Changes to a nanobody against the ribonuclease VapC

The target is VapC from Pseudomonadota, a ribonuclease of the kind found in bacterial toxin-antitoxin systems. The site is mostly helical, with a short loop and part of a strand, and it mixes nonpolar and polar side chains.

Target sequence: MLIDTDVLIWMTRGHAAAAARLQLISPWRISAVTYIELVQGCRDKQELKRIKQGLAQCDTCIVPVTASISARAMDLVDIYALSHNMQLGDALIAATALEHGNTVLTANAKHFGPVDGLRIELFTP

Starting nanobody: QLQLVESGGGLVQAGGSMRLSCAASRNIGIGPTGWHRQAPGKQRELVAKIVFFLADYADSVKGRFTISRDNTKNTVYLQMNSLKVEDTAVYYCAAYDAQEKRTYWGQGTQVTVSS

The two are predicted to dock like this:
């Protein structure tokens, strides 16, 4: 399962249901894009240290953006950017999931719903 | 059932320090865990909460209290520094159990701060 950034953000905001769902996953898999977005969202160095510590405690696998994933993401935005306002992060996450055959765990199915062949698990609080 | 056992409470002089421990009967993971307190004649109030590894505090304790989690020991701690008489309360540990989708509470530990 590939974990979308938004589910992790819900957990970091203290939502019990997000934390509960995430702790049933072992190991965690996230895109390098998700890692970057989490770091960018940190308010200070202490929060960054705690995020990194927590990712390690969950045996987090950070999936790199490879040349193949990059090319797939370009194809996805060619199809979906204008029709569905697909954003950079969503395209790279979807491309990663398609490349690895992962289901995406997300709080916003709208971001991924139009993507053919992509399996989605919706997280609802 | 998840069981939580608090320890470390007692009598302390104002300005002093005390560390509370909450031992869980199994791994509580990254879910919401925290400390609440109830002073005589008052409603139970949140003191500190930790989710994942990110902590939040009540304004009345910020800078004086620190919550931490050690999952290798299934234990959550509350370090209380610069204690005040108004910190006198029964302190309760609470943790969310993802399997049962409910919050469990410890029995409470008395903290008494004397002037």
């Amino acid at each position: 399962m590939l974990i979308d950034t938004d589910v992790l953000i819900w957990m970091t905001r203290g939502h019990a249901a997000a934390a509960a769902r995430l702790q049933l996953i072992s190991p965690w898999r996230i895109s390098a894009v998700t890692y970057i977005e989490l770091v960018q969202g940190c308010r200070d160095k202490q929060e960054l240290k705690r995020i990194k510590q927590g990712l390690a405690q969950c045996d987090t696998c950070i999936v790199p953006v490879t040349a193949s994933i990059s090319a797939r993401a370009m194809d996805l935005v060619d199809i979906y950017a204008l029709s569905h306002n697909m954003q950079l992060g969503d395209a790279l996450i979807a491309a990663t999931a398609l490349e690895h055959g992962n289901t995406v765990l997300t709080a916003n199915a709208k971001h991924f719903g139009p993507v053919d062949g992509l399996r989605i698990e919706l997280f609802t609080p | 059932q998840l069981q939580l056992v608090e320890s470390g409470g007692g009598l302390v002089q104002a300005g002093g320090s005390m560390r509370l421990s909450c031992a869980a009967s199994r791994n509580i993971g990254i879910g919401p865990t925290g400390w609440h307190r109830q002073a005589p004649g008052k409603q139970r109030e949140l003191v500190a909460k930790i989710v994942f590894f990110l902590a939040d505090y009540a304004d009345s304790v910020k800078g004086r209290f620190t919550i931490s989690r050690d999952n290798t020991k299934n234990t959550v701690y509350l370090q209380m520094n610069s204690l005040k008489v108004e910190d006198t309360a029964v302190y309760y540990c609470a943790a969310y159990d993802a399997q049962e989708k409910r919050t469990y509470w410890g029995q409470g530990t008395q903290v008494t701060v004397s002037s």

Residues are numbered sequentially along each chain, without an antibody numbering scheme. All changes are in the binder, whose variable loops are CDR1, CDR2 and CDR3. Every structure, gain and loss described here is a computational estimate, not a measurement.

Trial 1. Should I30T+F52Y be adopted, the target is predicted to be held more weakly. Both changes add a hydroxyl at a nonpolar position, one in CDR1 and one in CDR2. Neither the starting design nor this variant has a reliable placement on the target, so contacts cannot explain the decline.

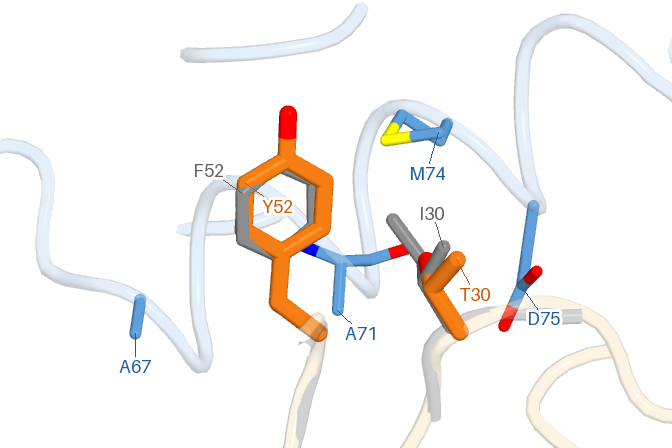
I30T and F52Y with target A67, A71, M74 and D75, the old binder laid onto the new pose, showing old side chains in gray, new ones in orange and target residues in blue. Dashes in these pictures mark polar contacts in a single prediction; the description keeps to bonds found in a majority of the models.

Trial 2. Per the model, binding after I28H+K49Y, relative to the running best, moves downward. A polar ring replaces an aliphatic side chain in CDR1, and CDR2 trades a positive charge for an aromatic ring. The binder's position stays uncertain, as does the cause.

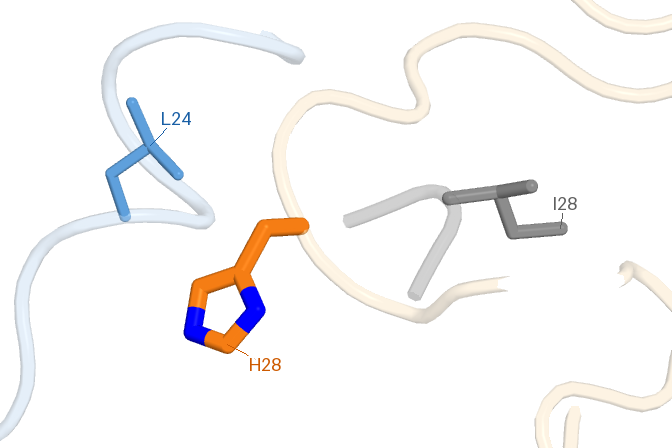
I28H with target L24, the old binder laid onto the new pose.

Trial 3. There is reason to expect that K49N+F53K makes binding weaker. The pair relocates a positive charge within CDR2 and removes a phenyl ring. Losing nonpolar surface may matter, but there is no dependable complex to check this against.

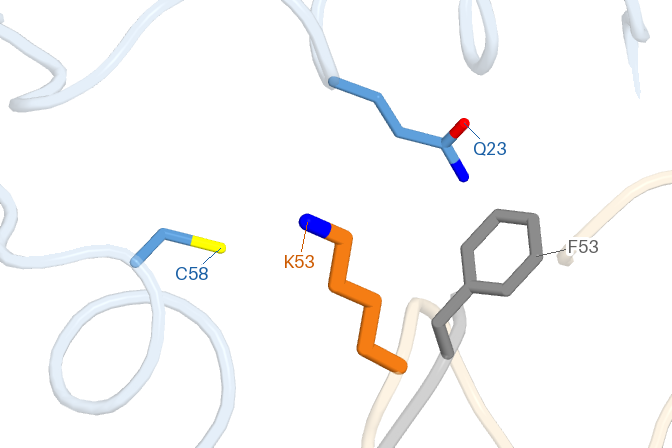
F53K with target Q23 and C58, the old binder laid onto the new pose.

Trial 4. With I30P+L54N, predicted binding improves greatly, and the binder now takes a well-defined position. In CDR1, P30 nestles among target M11, A19, L22, Q23, W28 and C58. In CDR2, N54 rests against G14 of the target's loop.

Proline's compact ring plausibly suits this largely hydrophobic patch while restricting the CDR1 backbone. Asparagine may suit the exposed backbone around a glycine better than leucine does. The changes arrive together, so neither gets sole credit, and both are carried into the new running best.

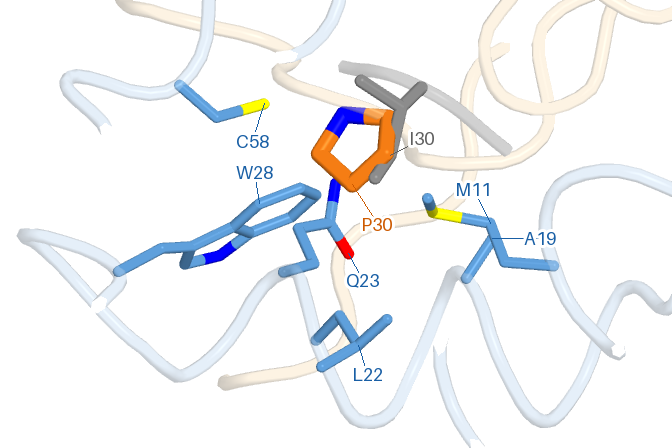
I30P with target M11, A19, L22, Q23, W28 and C58.

Trial 5. Should G31T+Q99V be adopted, the target is expected to be held far more weakly. In the running best, G31 of CDR1 grazes target Q23, and Q99 of CDR3 lies against target L24. The variant cannot be placed reliably. Both new side chains branch close to the backbone, which may disfavor the existing loop shapes.

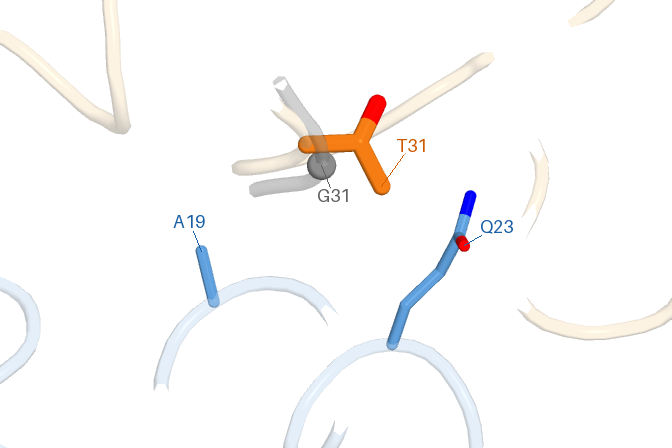
G31T with target A19 and Q23.

Trial 6. Per the model, binding after P30V+G31Y moves sharply downward. The fit of P30 against the patch around target M11 and W28 gives way to an uncertain arrangement. Valine keeps the nonpolar character but lacks proline's backbone constraint, and tyrosine may be too large where glycine only brushes target Q23.

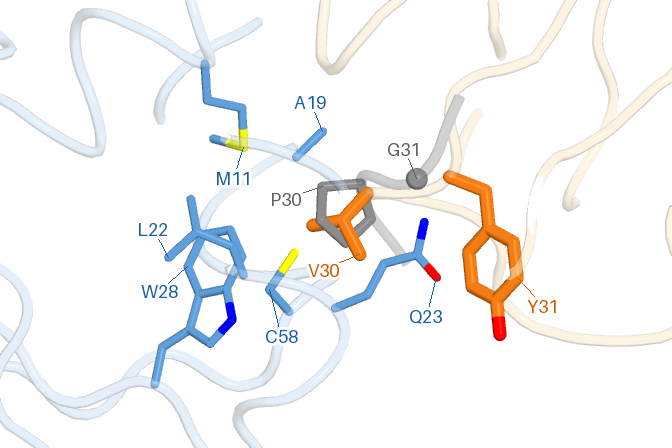
P30V and G31Y with target M11, A19, L22, Q23, W28 and C58.

Trial 7. There is reason to expect that D97G+A98V makes binding much weaker. In CDR3, V98 still meets target A20, Q23 and L24, but the backbone hydrogen bond that A98 makes to Q23 is gone. G97 gives up the aspartate's light touch on that glutamine. Binder Y96 also loses its backbone hydrogen bond to Q23, and binder Q99 comes away from L24. A looser backbone or a bulkier side chain probably shifts the loop enough to spoil its hydrogen bonds.

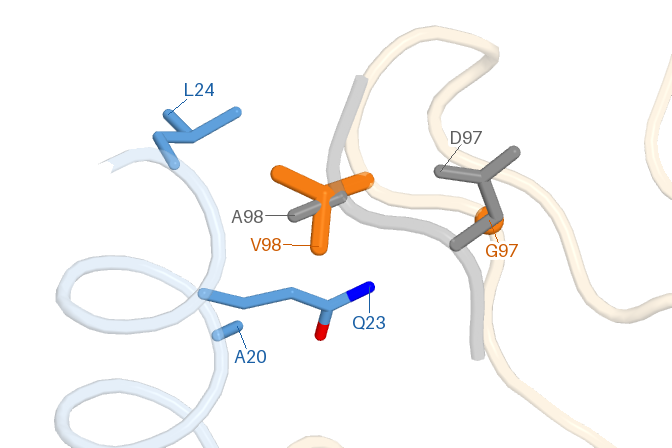
D97G and A98V with target A20, Q23 and L24.

Trial 8. On the matter of G31H+V51Q, modelled binding suffers badly. V51 of CDR2 sits against target G14 and A16, small residues that allow a close approach. A longer, polar glutamine may not fit there, and histidine may crowd target Q23. The variant has no trustworthy placement to tell these possibilities apart.

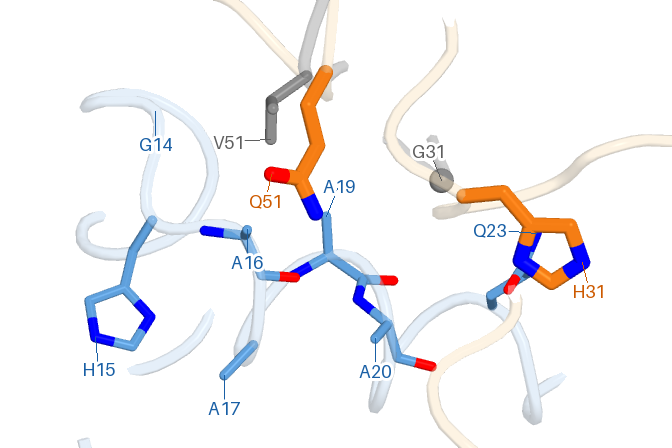
G31H and V51Q laid onto the earlier design's pose, with target residues including G14, A16 and Q23.

Trial 9. Should G29E+F52M be adopted, the predicted hold on the target is far weaker. G29 of CDR1 has no lasting contact, whereas F52 lies against target M11, T12, W28 and G54. The variant's position is unresolved. Flexible methionine may be a poor substitute for a flat ring, or CDR1 may need the backbone freedom of glycine.

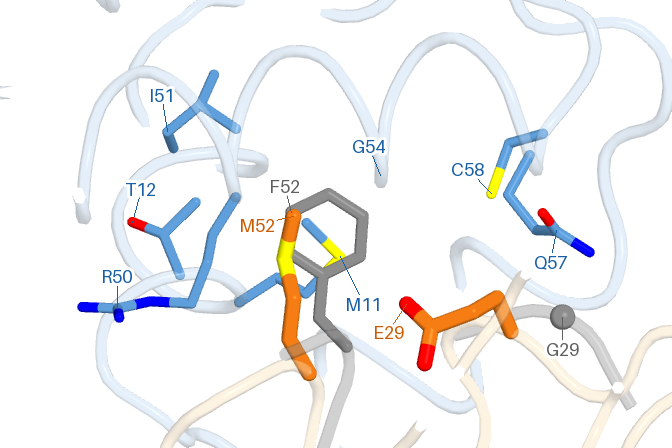
G29E and F52M with target residues including M11, T12, I51 and G54.

Trial 10. Per the model, binding after N54Q+A98W falls far below that of the running best. Both side chains grow, N54 beside target G14 and A98 against target A20, Q23 and L24, and no clear binding arrangement remains. Since the backbone of A98 comes close enough to bond with Q23, there may be little room for tryptophan.

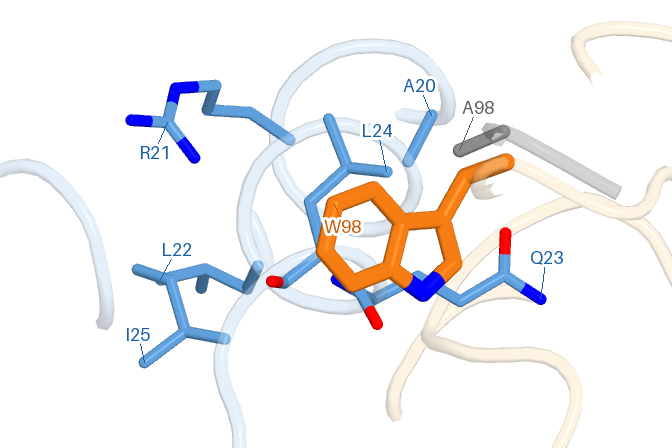
A98W laid onto the earlier design's pose, with target residues including A20, Q23 and L24.

Trial 11. There is reason to expect that Y96R+D97E makes binding far weaker. Y96 leans on target A20 and bonds through its backbone to target Q23, which D97 only skims. The variant cannot be positioned with confidence. Charged arginine may be a poorer partner than an aromatic ring for alanine's methyl group, though the longer acid could also contribute.

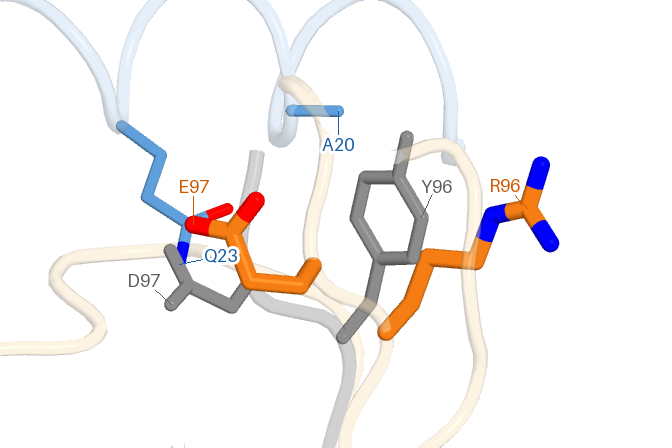
Y96R and D97E with target A20 and Q23.

Trial 12. With G29A+P30A, computed binding suffers heavily, and the binder's placement becomes doubtful. Alanine offers less surface than P30 to the patch around target M11, L22 and W28. The pair also replaces the most flexible and the most constrained residue types side by side, so a particular turn in CDR1 may be lost.

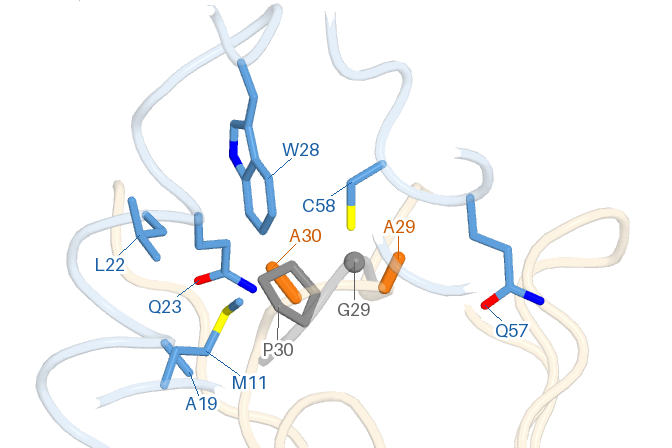
G29A and P30A with target residues including M11, L22, W28 and C58.

Trial 13. Should F53H+D97N be adopted, the target is predicted to be held much more weakly. F53 of CDR2 rests on target R50 and G54, and D97 lies at the edge of target Q23. The variant's contacts are too uncertain to read. Histidine may cover that helix less well than phenylalanine, or the aspartate may help to shape CDR3.

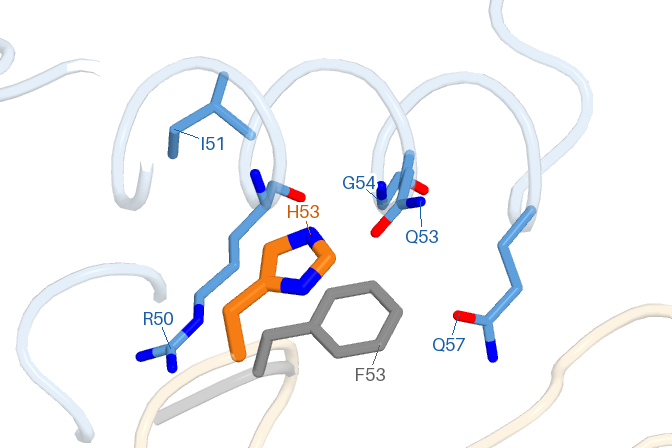
F53H laid onto the earlier design's pose, with target R50, I51, Q53, G54 and Q57.

Trial 14. Per the model, binding after P30E+Q99S moves steeply downward, and no dependable complex emerges. Glutamate would bring a charge into the mostly nonpolar patch that P30 occupies, probably at a high cost in lost hydration. Serine also shortens the side chain that reaches target L24.

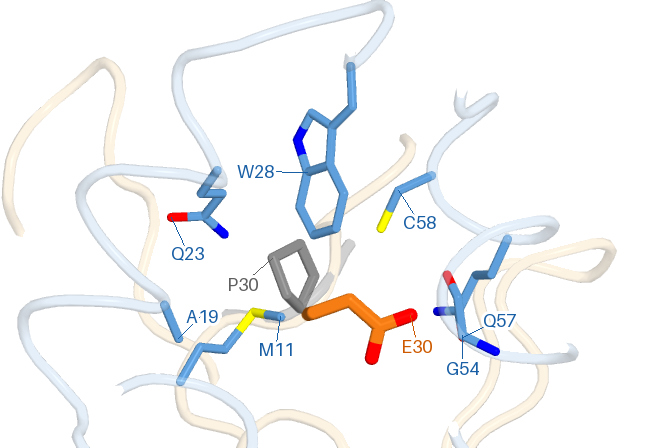
P30E laid onto the earlier design's pose, with target residues including M11, A19, W28 and C58.

Trial 15. There is reason to expect that D56E+K101E makes binding stronger. Neither position 56 in CDR2 nor position 101 in CDR3 touches the target steadily, before or after, so direct contacts do not explain the gain. The binder becomes more negative, which might alter long-range electrostatics or loop shape.

Both changes are carried into the running best. In this design, binder F53 lies against target T12, R50 and I51, and binder Q99 only brushes target L24.

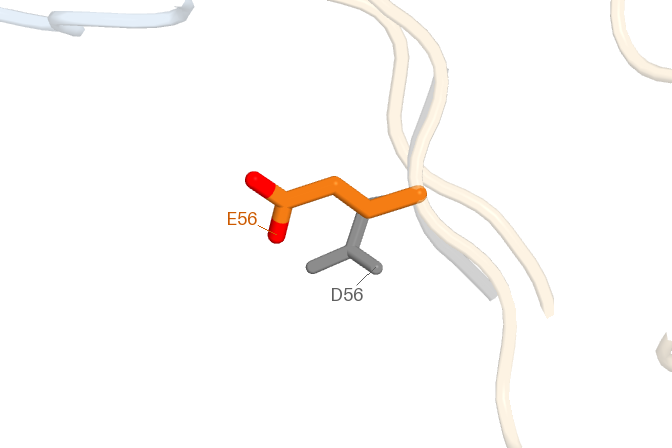
D56E, with no target residue close enough to be drawn.

Trial 16. On the matter of P30L+N54Y, predicted binding suffers greatly. Larger residues replace P30 in the hydrophobic patch and N54 at target G14, and the binder no longer has a settled position. Leucine is amply nonpolar, which hints that shape matters at position 30, although tyrosine crowding the target's loop could also account for the loss.

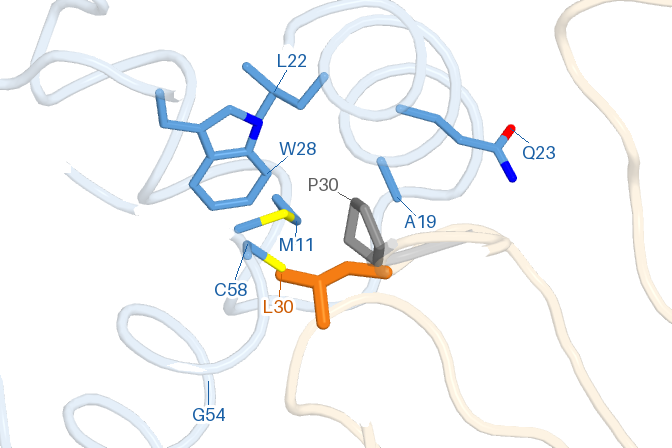
P30L laid onto the earlier design's pose, with target residues including M11, L22, W28 and C58.

Trial 17. Should P30V+Q99R be adopted, the target is expected to be held far more weakly. Of the patch that proline covers, V30 keeps only target M11. Binder F52 leaves target W28 for R50 and I51, while R99 meets target L24 more fully than glutamine does. The new contacts apparently cannot make up for withdrawal from the patch around W28.

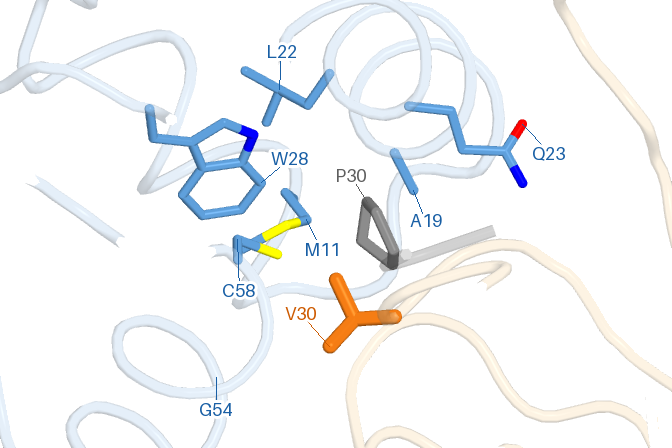
P30V with target residues including M11, A19, L22, Q23, W28 and C58.

Trial 18. Per the model, binding after F53M+D97I drops a long way. M53 keeps target R50 and I51 but exchanges T12 for E47, and I97 touches target Q23 as lightly as aspartate does. Elsewhere, binder P30 loses target L22 and binder F52 loses target W28. Framework residue N71 gives up its backbone hydrogen bond to target Q57, while binder N27 gains a bond to the backbone of Q57. The disturbance seems to spread into the hydrophobic center of the interface.

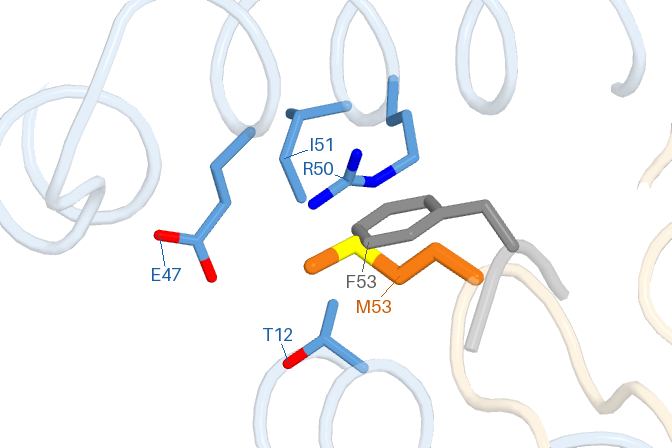
F53M with target T12, E47, R50 and I51.

Trial 19. There is reason to expect that F52W+F53Y makes binding much weaker. W52 keeps target M11, T12 and G54 but trades W28 for I51, and Y53 retains only target R50. Binder P30 loses target L22, Q23 and C58. Binder N27 and N54 gain hydrogen bonds to the target backbone at Q57 and G14, respectively. The larger rings probably unseat P30, at a cost that the added bonds do not repay.

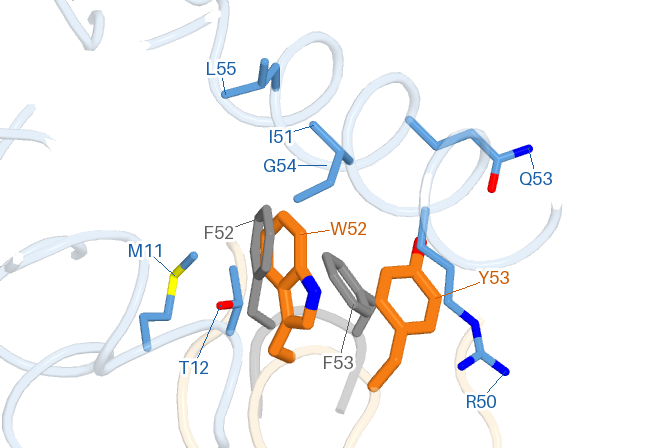
F52W and F53Y with target residues including M11, T12, R50, I51 and G54.

The best design overall comes from trial 15 and carries I30P+L54N+D56E+K101E. It is predicted to bind far better than the starting design, with a confidently modelled interface.

Final nanobody: QLQLVESGGGLVQAGGSMRLSCAASRNIGPGPTGWHRQAPGKQRELVAKIVFFNAEYADSVKGRFTISRDNTKNTVYLQMNSLKVEDTAVYYCAAYDAQEERTYWGQGTQVTVSS

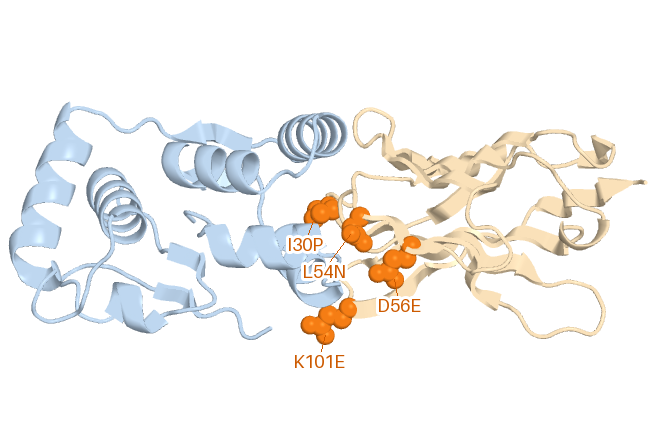
The whole final complex, with the target in pale blue, the binder in pale orange and the side chains that differ from the start as orange spheres.

The predictions favor a compact, rigid, nonpolar residue against target M11, A19, L22, Q23, W28 and C58. Binder P30 fills that role, with a glycine on either side and P32 resting on target A16. In CDR2 they favor modest side chains, V51 and N54, beside target G14, and phenylalanines at 52 and 53, the first reaching target M11 and W28 and the second covering target T12, R50 and I51.

The favored hydrogen bonds come from the binder's backbone: I28, Y96 and A98 bond to target Q23, and N71 to target Q57. Keeping CDR3 in place appears to call for an aromatic residue at 96, aspartate at 97 and a small residue at 98, facing target A20 and L24. The glutamates at 56 and 101 are favored as a pair, without steady contact.

Because every trial pairs two changes, each single-position preference is an inference. Taken together, the predictions argue against replacing P30, adding bulk at 31, 54 or 98, exchanging the phenylalanines for larger, more polar or more flexible residues, and gaining peripheral contacts at the expense of the fit around target W28 and the hydrogen bonds to target Q23.